# Antibody variants against the Janthinobacterium protein SUKH-1

The antibody covers a patch of SUKH-1, an SMI1/KNR4 family protein from Janthinobacterium, where helices meet neighbouring loops. The helices present two tyrosines, an arginine, a glutamate and some aliphatic side chains, while the loops offer a glutamine, exposed backbone and further hydrophobic surface.

Target sequence: MRLAPVIAAVAPYWRASPGATPASLAAIEQAMGLPLPPDLHDFLCWSDGGAGDVDGQSLSLWPARELVALNGAYQLQRYLGGQCLGIGSDGGPLCLLLDYRAGATPALAYVNFGDLDPAEVRVIAPAFGEGMALLAAGLRLD

Starting antibody Fv: VH: QVQLVQSGAEVKKPGASVKVSCKASGYTFTSYLTHWVRQAPGQGLEWMGYIFPYDGITKYNEKFRGKATMTSDTSASTAYMELSSLRSDDTAVYYCARQDPDSMALLYWGQGTTVTVSS VL: DIVMTQSPSTLSASVGDRVTITCKASQDIKNFLAWYQQKPGKAPKLLISDASNLQSGVPSRFSGSGSGTEFTLTISSLQPDDFATYFCQQDRSFSLTFGQGTKLEIK

Computed backbone of the complex, before any changes:
């Protein structure tokens, strides 16, 4: 999915931050051993994390500088395996993550922070940009 | 040099409340979960819940939902646990603890705060 | 909740003995198990994480083994300093649970 249409879909609801540097994104890839997909990379360069609300559903993405530490704090790789990367939350019980288990492009998925089990991971869309567009269109995660 | 220093012992009457503090030093407070564990006299250890100071998200052991309230003050690097509507069976030592970097094992512990509830 | 059952509840032994404490989980917890030592009036001390990873500064006479549902803590040659209560704890879930403890008494 092209990033520009996703930004247009998300922007009415998104409280953006100044973009991340390519160096900070490369540091995540090195630390986690996982490549960031181009659509997430470009999104973070536009807005380094941020938050939004669509019809009462809150969403947030973690800033690049905190991504490794937040994955560590929740031990996400320990519970879900090394083929995942936490990237945000709904401000409550749900973790947004990239799911690298099924293919070369990681899916956008979610899991309950209180139930970190690979079997409980639910896919939103096959790619980050596509998933964000669905959420901006009103898809509910519950 | 990681330290968790808790507030002092409390003696309370039934029906009162108490707020225990846990001041963290030697690490980035917002990068780790802070857990609370209780130990009633002569009893084992019981996990009460955690707070993540980064975003304030909490998880409670269902046994303590409605009894315990966990908060934090990131500017003071301090976690708090408040117990409401105290009963005599709330008499216990209450610990704060921080996770190990590579597991949810509890590596660093506060010294404990004794809360005594008596009529 | 994942129930952790320790045995024995109390263990009496002499200095120099090899002692073993057992912990059973109500479901498969992989290697997500910790062991703690607690002396009277003190906070618990983490001895072992991930079933067998000895913490820095813990004497090598302590070892842990097991996976799945059954785990053991072994002290190869009991020392006077080892008088304490020992707890296992699972961290397979964020709803942490502890075993009920084993009091180790030195004869």
């Amino acid at each position: 999915m092209r990033l520009a249409p996703v930004i247009a879909a998300v922007a009415p609801y998104w409280r953006a931050s100044p973009g991340a540097t390519p160096a900070s994104l490369a540091a995540i890839e090195q630390a986690m051993g996982l490549p960031l997909p181009p659509d997430l990379h470009d999104f973070l360069c536009w807005s380094d994390g941020g938050a939004g609300d669509v019809d009462g559903q809150s969403l947030s993405l973690w800033p690049a500088r905190e991504l490794v530490a937040l994955n560590g704090a929740y031990q996400l790789q320990r519970y879900l395996g090394g083929q995942c990367l936490g990237i945000g939350s709904d401000g409550g019980p749900l973790c947004l993550l990239l799911d690298y288990r099924a293919g070369a492009t990681p899916a956008l998925a979610y899991v309950n922070f209180g139930d970190l089990d690979p079997a409980e991971v639910r896919v939103i869309a096959p790619a980050f940009g596509e998933g964000m567009a669905l959420l901006a269109a009103g898809l509910r995660l519950d | 040099q990681v330290q968790l220093v808790q507030s002092g012992a409390e003696v309370k009457k039934p029906g009162a409340s108490v707020k225990v503090s846990c001041k963290a030093s030697g690490y980035t407070f917002t990068s780790y979960l802070t857990h609370w564990v209780r130990q009633a006299p002569g009893q084992g250890l019981e996990w009460m819940g955690y707070i993540f100071p980064y975003d304030g998200i909490t998880k409670y052991n269902e046994k303590f939902r409605g009894k315990a309230t966990m908060t934090s003050d990131t500017s003071a690097s301090t976690a708090y646990m408040e117990l409401s509507s105290l009963r005599s069976d709330d008499t216990a030592v209450y610990y704060c603890a921080r996770q190990d970097p590579d597991s949810m094992a509890l590596l660093y512990w506060g010294q404990g705060t004794t809360v005594t509830v008596s009529s | 909740d994942i129930v952790m059952t320790q045995s024995p509840s109390t263990l009496s032994a002499s200095v120099g003995d090899r002692v073993t404490i057992t912990c059973k989980a109500s479901q498969d917890i992989k290697n997500f198990l910790a062991w703690y030592q607690q002396k009277p009036g003190k906070a618990p001390k983490l001895l072992i994480s991930d079933a067998s990873n000895l913490q820095s500064g813990v004497p090598s006479r302590f070892s842990g083994s097991g996976s799945g549902t059954e785990f053991t803590l072994t002290i190869s040659s009991l020392q006077p300093d080892d008088f304490a209560t020992y707890f296992c704890q699972q961290d397979r879930s964020f709803s942490l649970t502890f075993g009920q403890g084993t009091k180790l008494e030195i004869k």

Residues are numbered sequentially along each chain, not by an antibody scheme, and the antibody's are marked heavy or light. The structures and binding effects described here may be plausible, but all are computed rather than measured. Each step makes one replacement in the parent, the best design so far, and is compared with it.

Step 1. Light Asp91→Glu, in CDR-L3, is predicted to be very harmful. In the parent, this aspartate forms a salt bridge with target Arg78 and a backbone hydrogen bond to target Tyr79. With glutamate, the model cannot place the antibody reliably. The charge is unchanged, which suggests that the site is sensitive to even one extra methylene group.

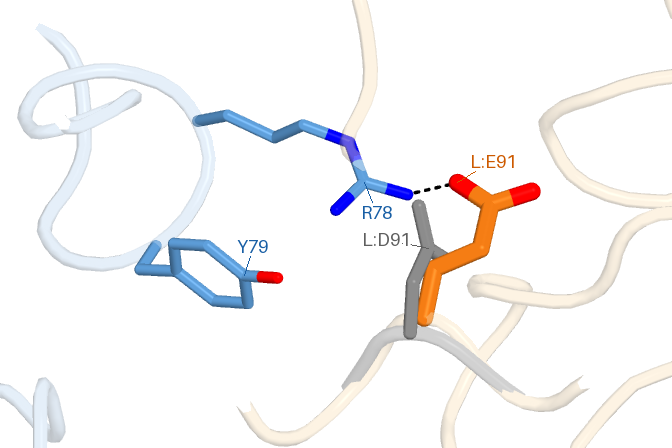
Light Asp91→Glu beside target Arg78 and Tyr79, with the old side chain gray, the new one orange and target residues blue. Each close-up shows one of several predicted models, with close polar atoms joined by dashes; some don't hold up in repeat predictions, and the text doesn't count them.

Step 2. Light Asp91→Arg makes predicted binding much weaker. Again no trustworthy arrangement emerges, so there are no new contacts to read. A positive charge would probably repel target Arg78, and together with the glutamate result this points to a need for a side chain both short and acidic. The aspartate stays.

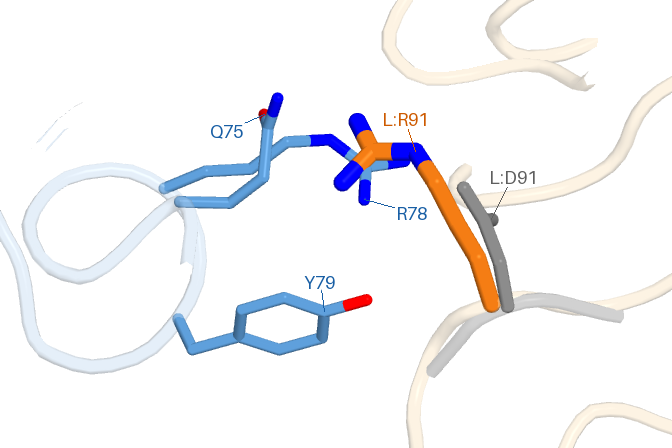
Light Asp91→Arg laid onto the parent's pose, with target Gln75, Arg78 and Tyr79.

Step 3. Light Arg92→Trp, also in CDR-L3, is predicted to destabilize the complex. The arginine pairs with target Asp117, whereas tryptophan only grazes target Tyr79. Nearby, light Phe94 gains contact with target Phe113, but this apparently does not repay the lost salt bridge, and the arginine is retained.

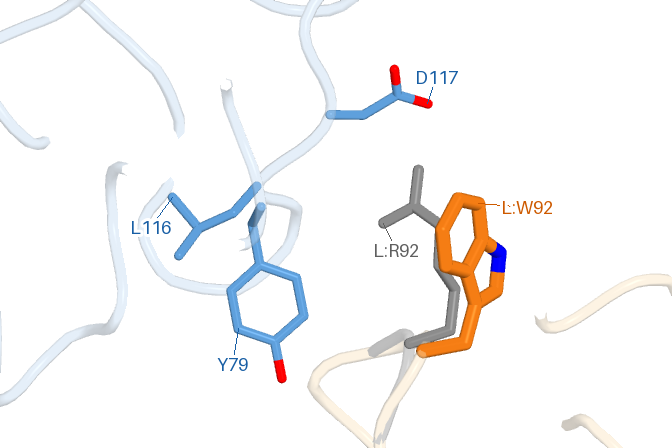
Light Arg92→Trp with target Tyr79, Leu116 and Asp117.

Step 4. Heavy Ser103→Arg, in CDR-H3, leaves the antibody far less likely to bind, by the model. The serine has a backbone hydrogen bond to target Gln75, while the variant has no dependable placement. A long, positive side chain may be hard to accommodate near target Arg78. The starting design remains the parent.

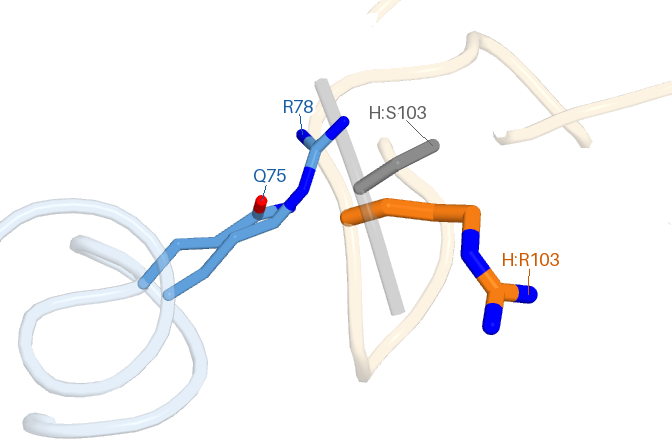
Heavy Ser103→Arg with target Gln75 and Arg78.

Step 5. Heavy Pro101→Glu, in the same loop, is predicted to be helpful. The proline makes a backbone hydrogen bond to target Gln75, and the glutamate merely brushes that residue, so these contacts do not explain the gain. Removing the proline ring may let the loop settle differently, or a negative charge may suit the surroundings of target Arg78. The replacement is carried forward.

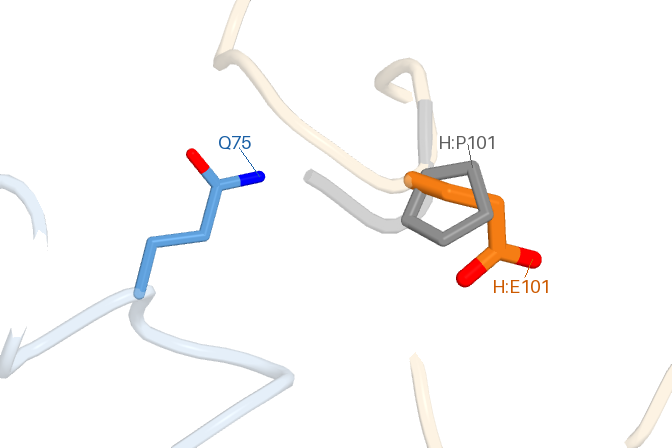
Heavy Pro101→Glu with target Gln75.

Step 6. Light Phe32→Tyr, in CDR-L1, is expected to give a weaker binder. Both rings lie against target Arg78 and Tyr79, and the tyrosine adds a hydrogen bond to the backbone of that arginine. Elsewhere, however, heavy Tyr54 loses its hydrogen bond to target Glu66. Satisfying the new hydroxyl may shift the antibody at the expense of another contact. The parent keeps phenylalanine.

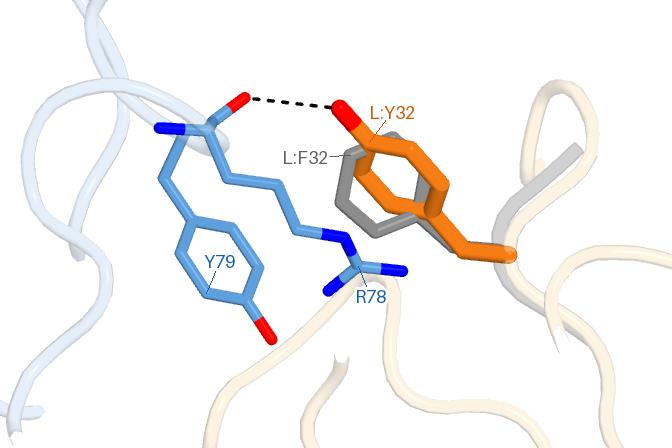
Light Phe32→Tyr with target Arg78 and Tyr79.

Step 7. Heavy Ser103→Trp weakens predicted binding. The backbone hydrogen bond to target Gln75 survives and the indole adds packing against target Arg78, so the contacts alone give no reason for the loss. Since arginine and tryptophan both fare worse than serine, this position probably prefers a small side chain. Serine stays.

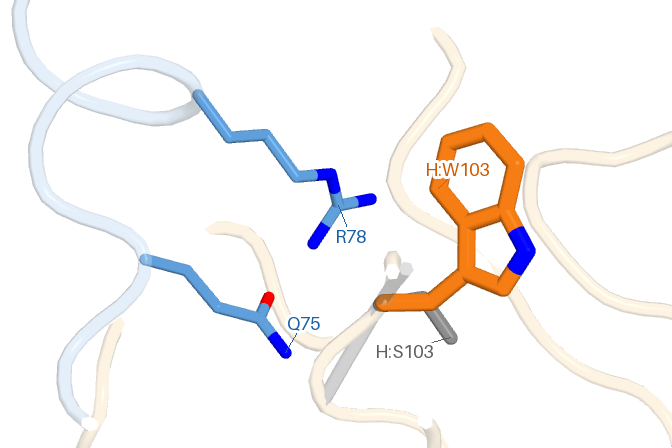
Heavy Ser103→Trp with target Gln75 and Arg78.

Step 8. Light Phe94→Met, in CDR-L3, is predicted to stabilize the complex. Phenylalanine rests against target Tyr74, Tyr79 and Leu116, and methionine keeps Tyr79 and Leu116 while giving up Tyr74. A flexible hydrophobic chain may fit this surface more comfortably than a rigid ring, even though it reaches less of it. This variant becomes the parent.

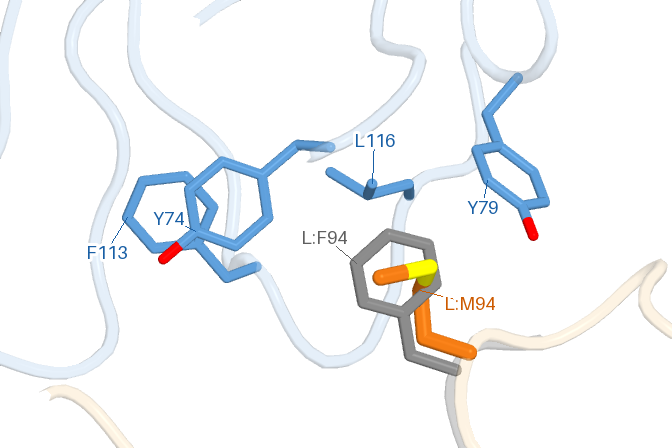
Light Phe94→Met with target Tyr74, Tyr79, Phe113 and Leu116.

Step 9. Heavy Met104→Asp, in CDR-H3, is predicted to be harmful. Methionine lies against target Gln75 and makes a backbone hydrogen bond to it, whereas aspartate hydrogen-bonds to target Tyr79. Another backbone bond to target Gln75 passes from heavy Asp100 to heavy Glu101. The likely cost is the lost packing, along with stripping water from a carboxylate. Methionine is retained.

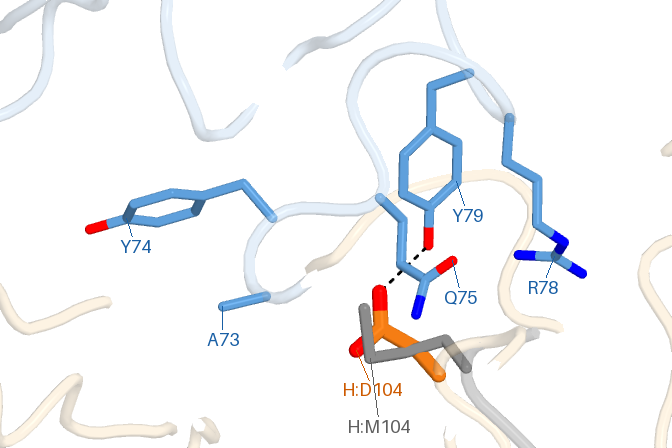
Heavy Met104→Asp with target Ala73, Tyr74, Gln75, Arg78 and Tyr79.

Step 10. Heavy Ser31→Leu, in CDR-H1, is predicted to be harmless but brings no clear benefit. Serine only skims target Ala69 and Ala73, while leucine settles against Ala69. This small hydrophobic contact may be too peripheral to matter, and the parent is unchanged.

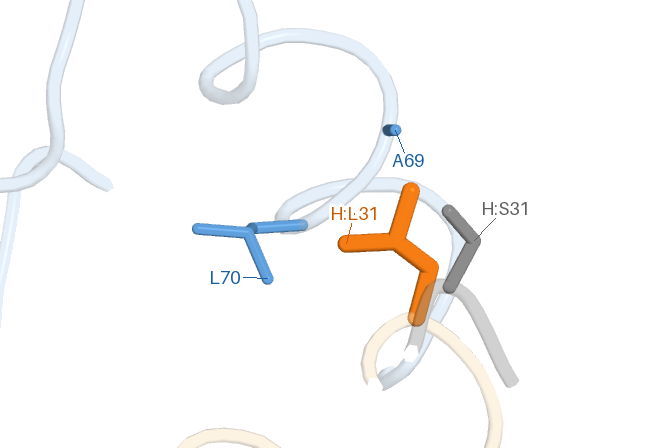
Heavy Ser31→Leu with target Ala69 and Leu70.

Step 11. With heavy Leu33→Tyr, also in CDR-H1, predicted binding is stronger. Both side chains sit against target Tyr74, and the differences appear around them. In CDR-H2, heavy Asp55 gains a hydrogen bond to target Tyr74, and heavy Lys59 gains one to the backbone of target Gly114. In exchange, heavy Phe52 leaves target Leu70, heavy Gln99 loses its hydrogen bond to the backbone of target Ala73, and heavy Asp100 loses its backbone bond to target Gln75. The aromatic ring seems to reseat the heavy chain more favorably around target Tyr74. The replacement joins the parent.

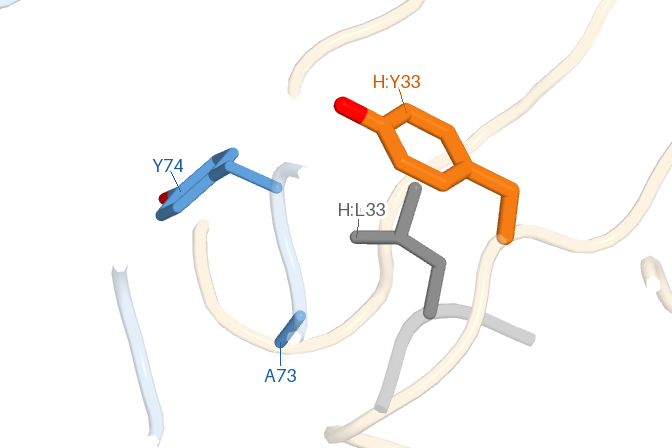
Heavy Leu33→Tyr with target Ala73 and Tyr74.

Step 12. Heavy Ser31→Asp leaves predicted binding about the same. Either residue makes only glancing contact with target Ala73. As neither a hydrophobic nor an acidic replacement makes much difference, the position appears to contribute little, and serine stays.

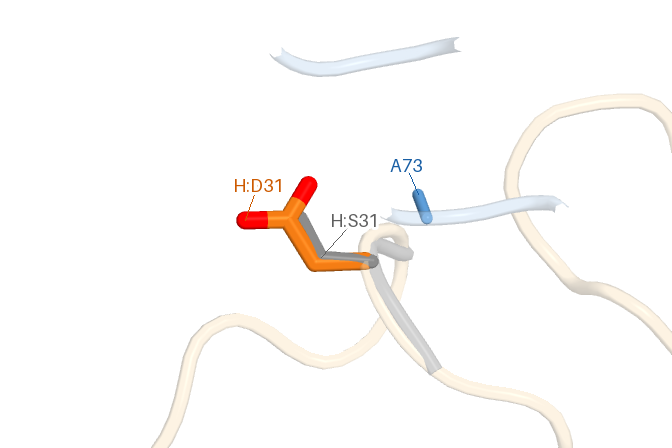
Heavy Ser31→Asp with target Ala73.

Step 13. Heavy Asp55→Val, in CDR-H2, is predicted to destabilize the complex greatly. Aspartate both touches and hydrogen-bonds to target Tyr74, whereas valine lies against target Gly92. Heavy Ile57 loses its own contact with that glycine, and light Met94 loses contact with target Gly114. Valine's side chain cannot accept a hydrogen bond, so the result suggests that the polar link to target Tyr74 helps hold the surrounding interface in place. The parent keeps aspartate.

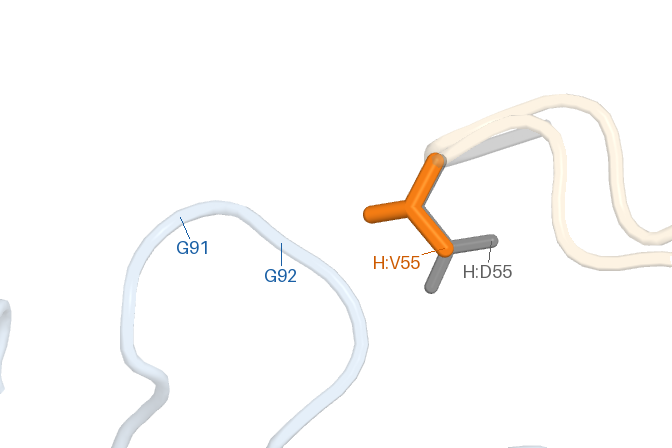
Heavy Asp55→Val with target Gly91 and Gly92, the parent laid onto the variant's pose.

Step 14. Heavy Tyr33→Met is expected to make a much weaker binder. Methionine still meets target Tyr74, but the interface partly returns to its arrangement with leucine. Heavy Phe52 regains target Leu70, heavy Gln99 bonds again to the backbone of target Ala73, and heavy Tyr54 gains packing against target Glu66. Meanwhile, target Gly114 loses its hydrogen bond from heavy Lys59 and its contact with light Met94, and heavy Met104 comes away from target Tyr79. With both leucine and methionine behind tyrosine, hydrophobicity alone seems insufficient here. Tyrosine is retained.

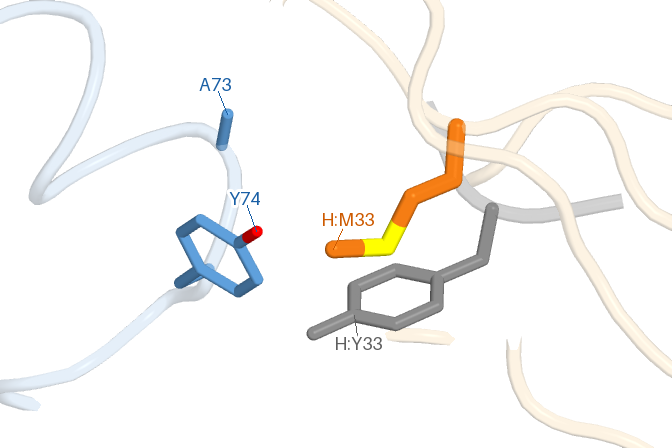
Heavy Tyr33→Met with target Ala73 and Tyr74.

The best design overall is the one from step 11, carrying heavy Leu33→Tyr/Pro101→Glu and light Phe94→Met. Its predicted binding is much stronger than the starting design's, and its interface is modelled with confidence.

Final sequence: VH: QVQLVQSGAEVKKPGASVKVSCKASGYTFTSYYTHWVRQAPGQGLEWMGYIFPYDGITKYNEKFRGKATMTSDTSASTAYMELSSLRSDDTAVYYCARQDEDSMALLYWGQGTTVTVSS VL: DIVMTQSPSTLSASVGDRVTITCKASQDIKNFLAWYQQKPGKAPKLLISDASNLQSGVPSRFSGSGSGTEFTLTISSLQPDDFATYFCQQDRSMSLTFGQGTKLEIK

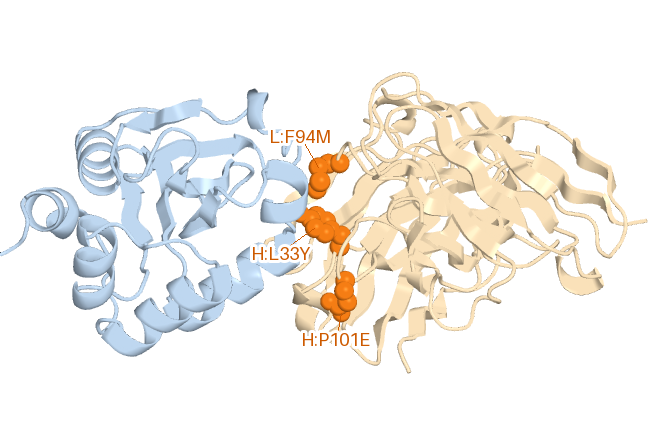
The whole final complex, with the target pale blue, the antibody pale orange and the side chains that differ from the start as orange spheres.

The predictions favor a binder built around target Tyr74, Arg78 and Tyr79. At target Tyr74, they prefer an aromatic tyrosine at heavy 33 and a hydrogen-bonding aspartate at heavy 55. Heavy Phe52, Tyr54, Ile57 and Lys59 extend this side of the interface, though none was varied. Target Arg78 is met by the acidic light Asp50 and Asp91, the latter apparently needing its short length as well as its charge. A plain phenyl ring at light 32 suits target Arg78 and Tyr79, a flexible hydrophobic methionine at light 94 suits target Tyr79 and Leu116, and arginine is preferred to tryptophan at light 92.

In CDR-H3, which follows target Gln75, the predictions favor glutamate over proline at heavy 101, a small residue at heavy 103 and a hydrophobic one at heavy 104. Heavy 31, in CDR-H1, appears tolerant. The changes to avoid, by the model, are extra length or positive charge at light 91, an added hydroxyl at light 32, bulk at heavy 103, an acid at heavy 104, and aliphatic side chains at heavy 33 or 55.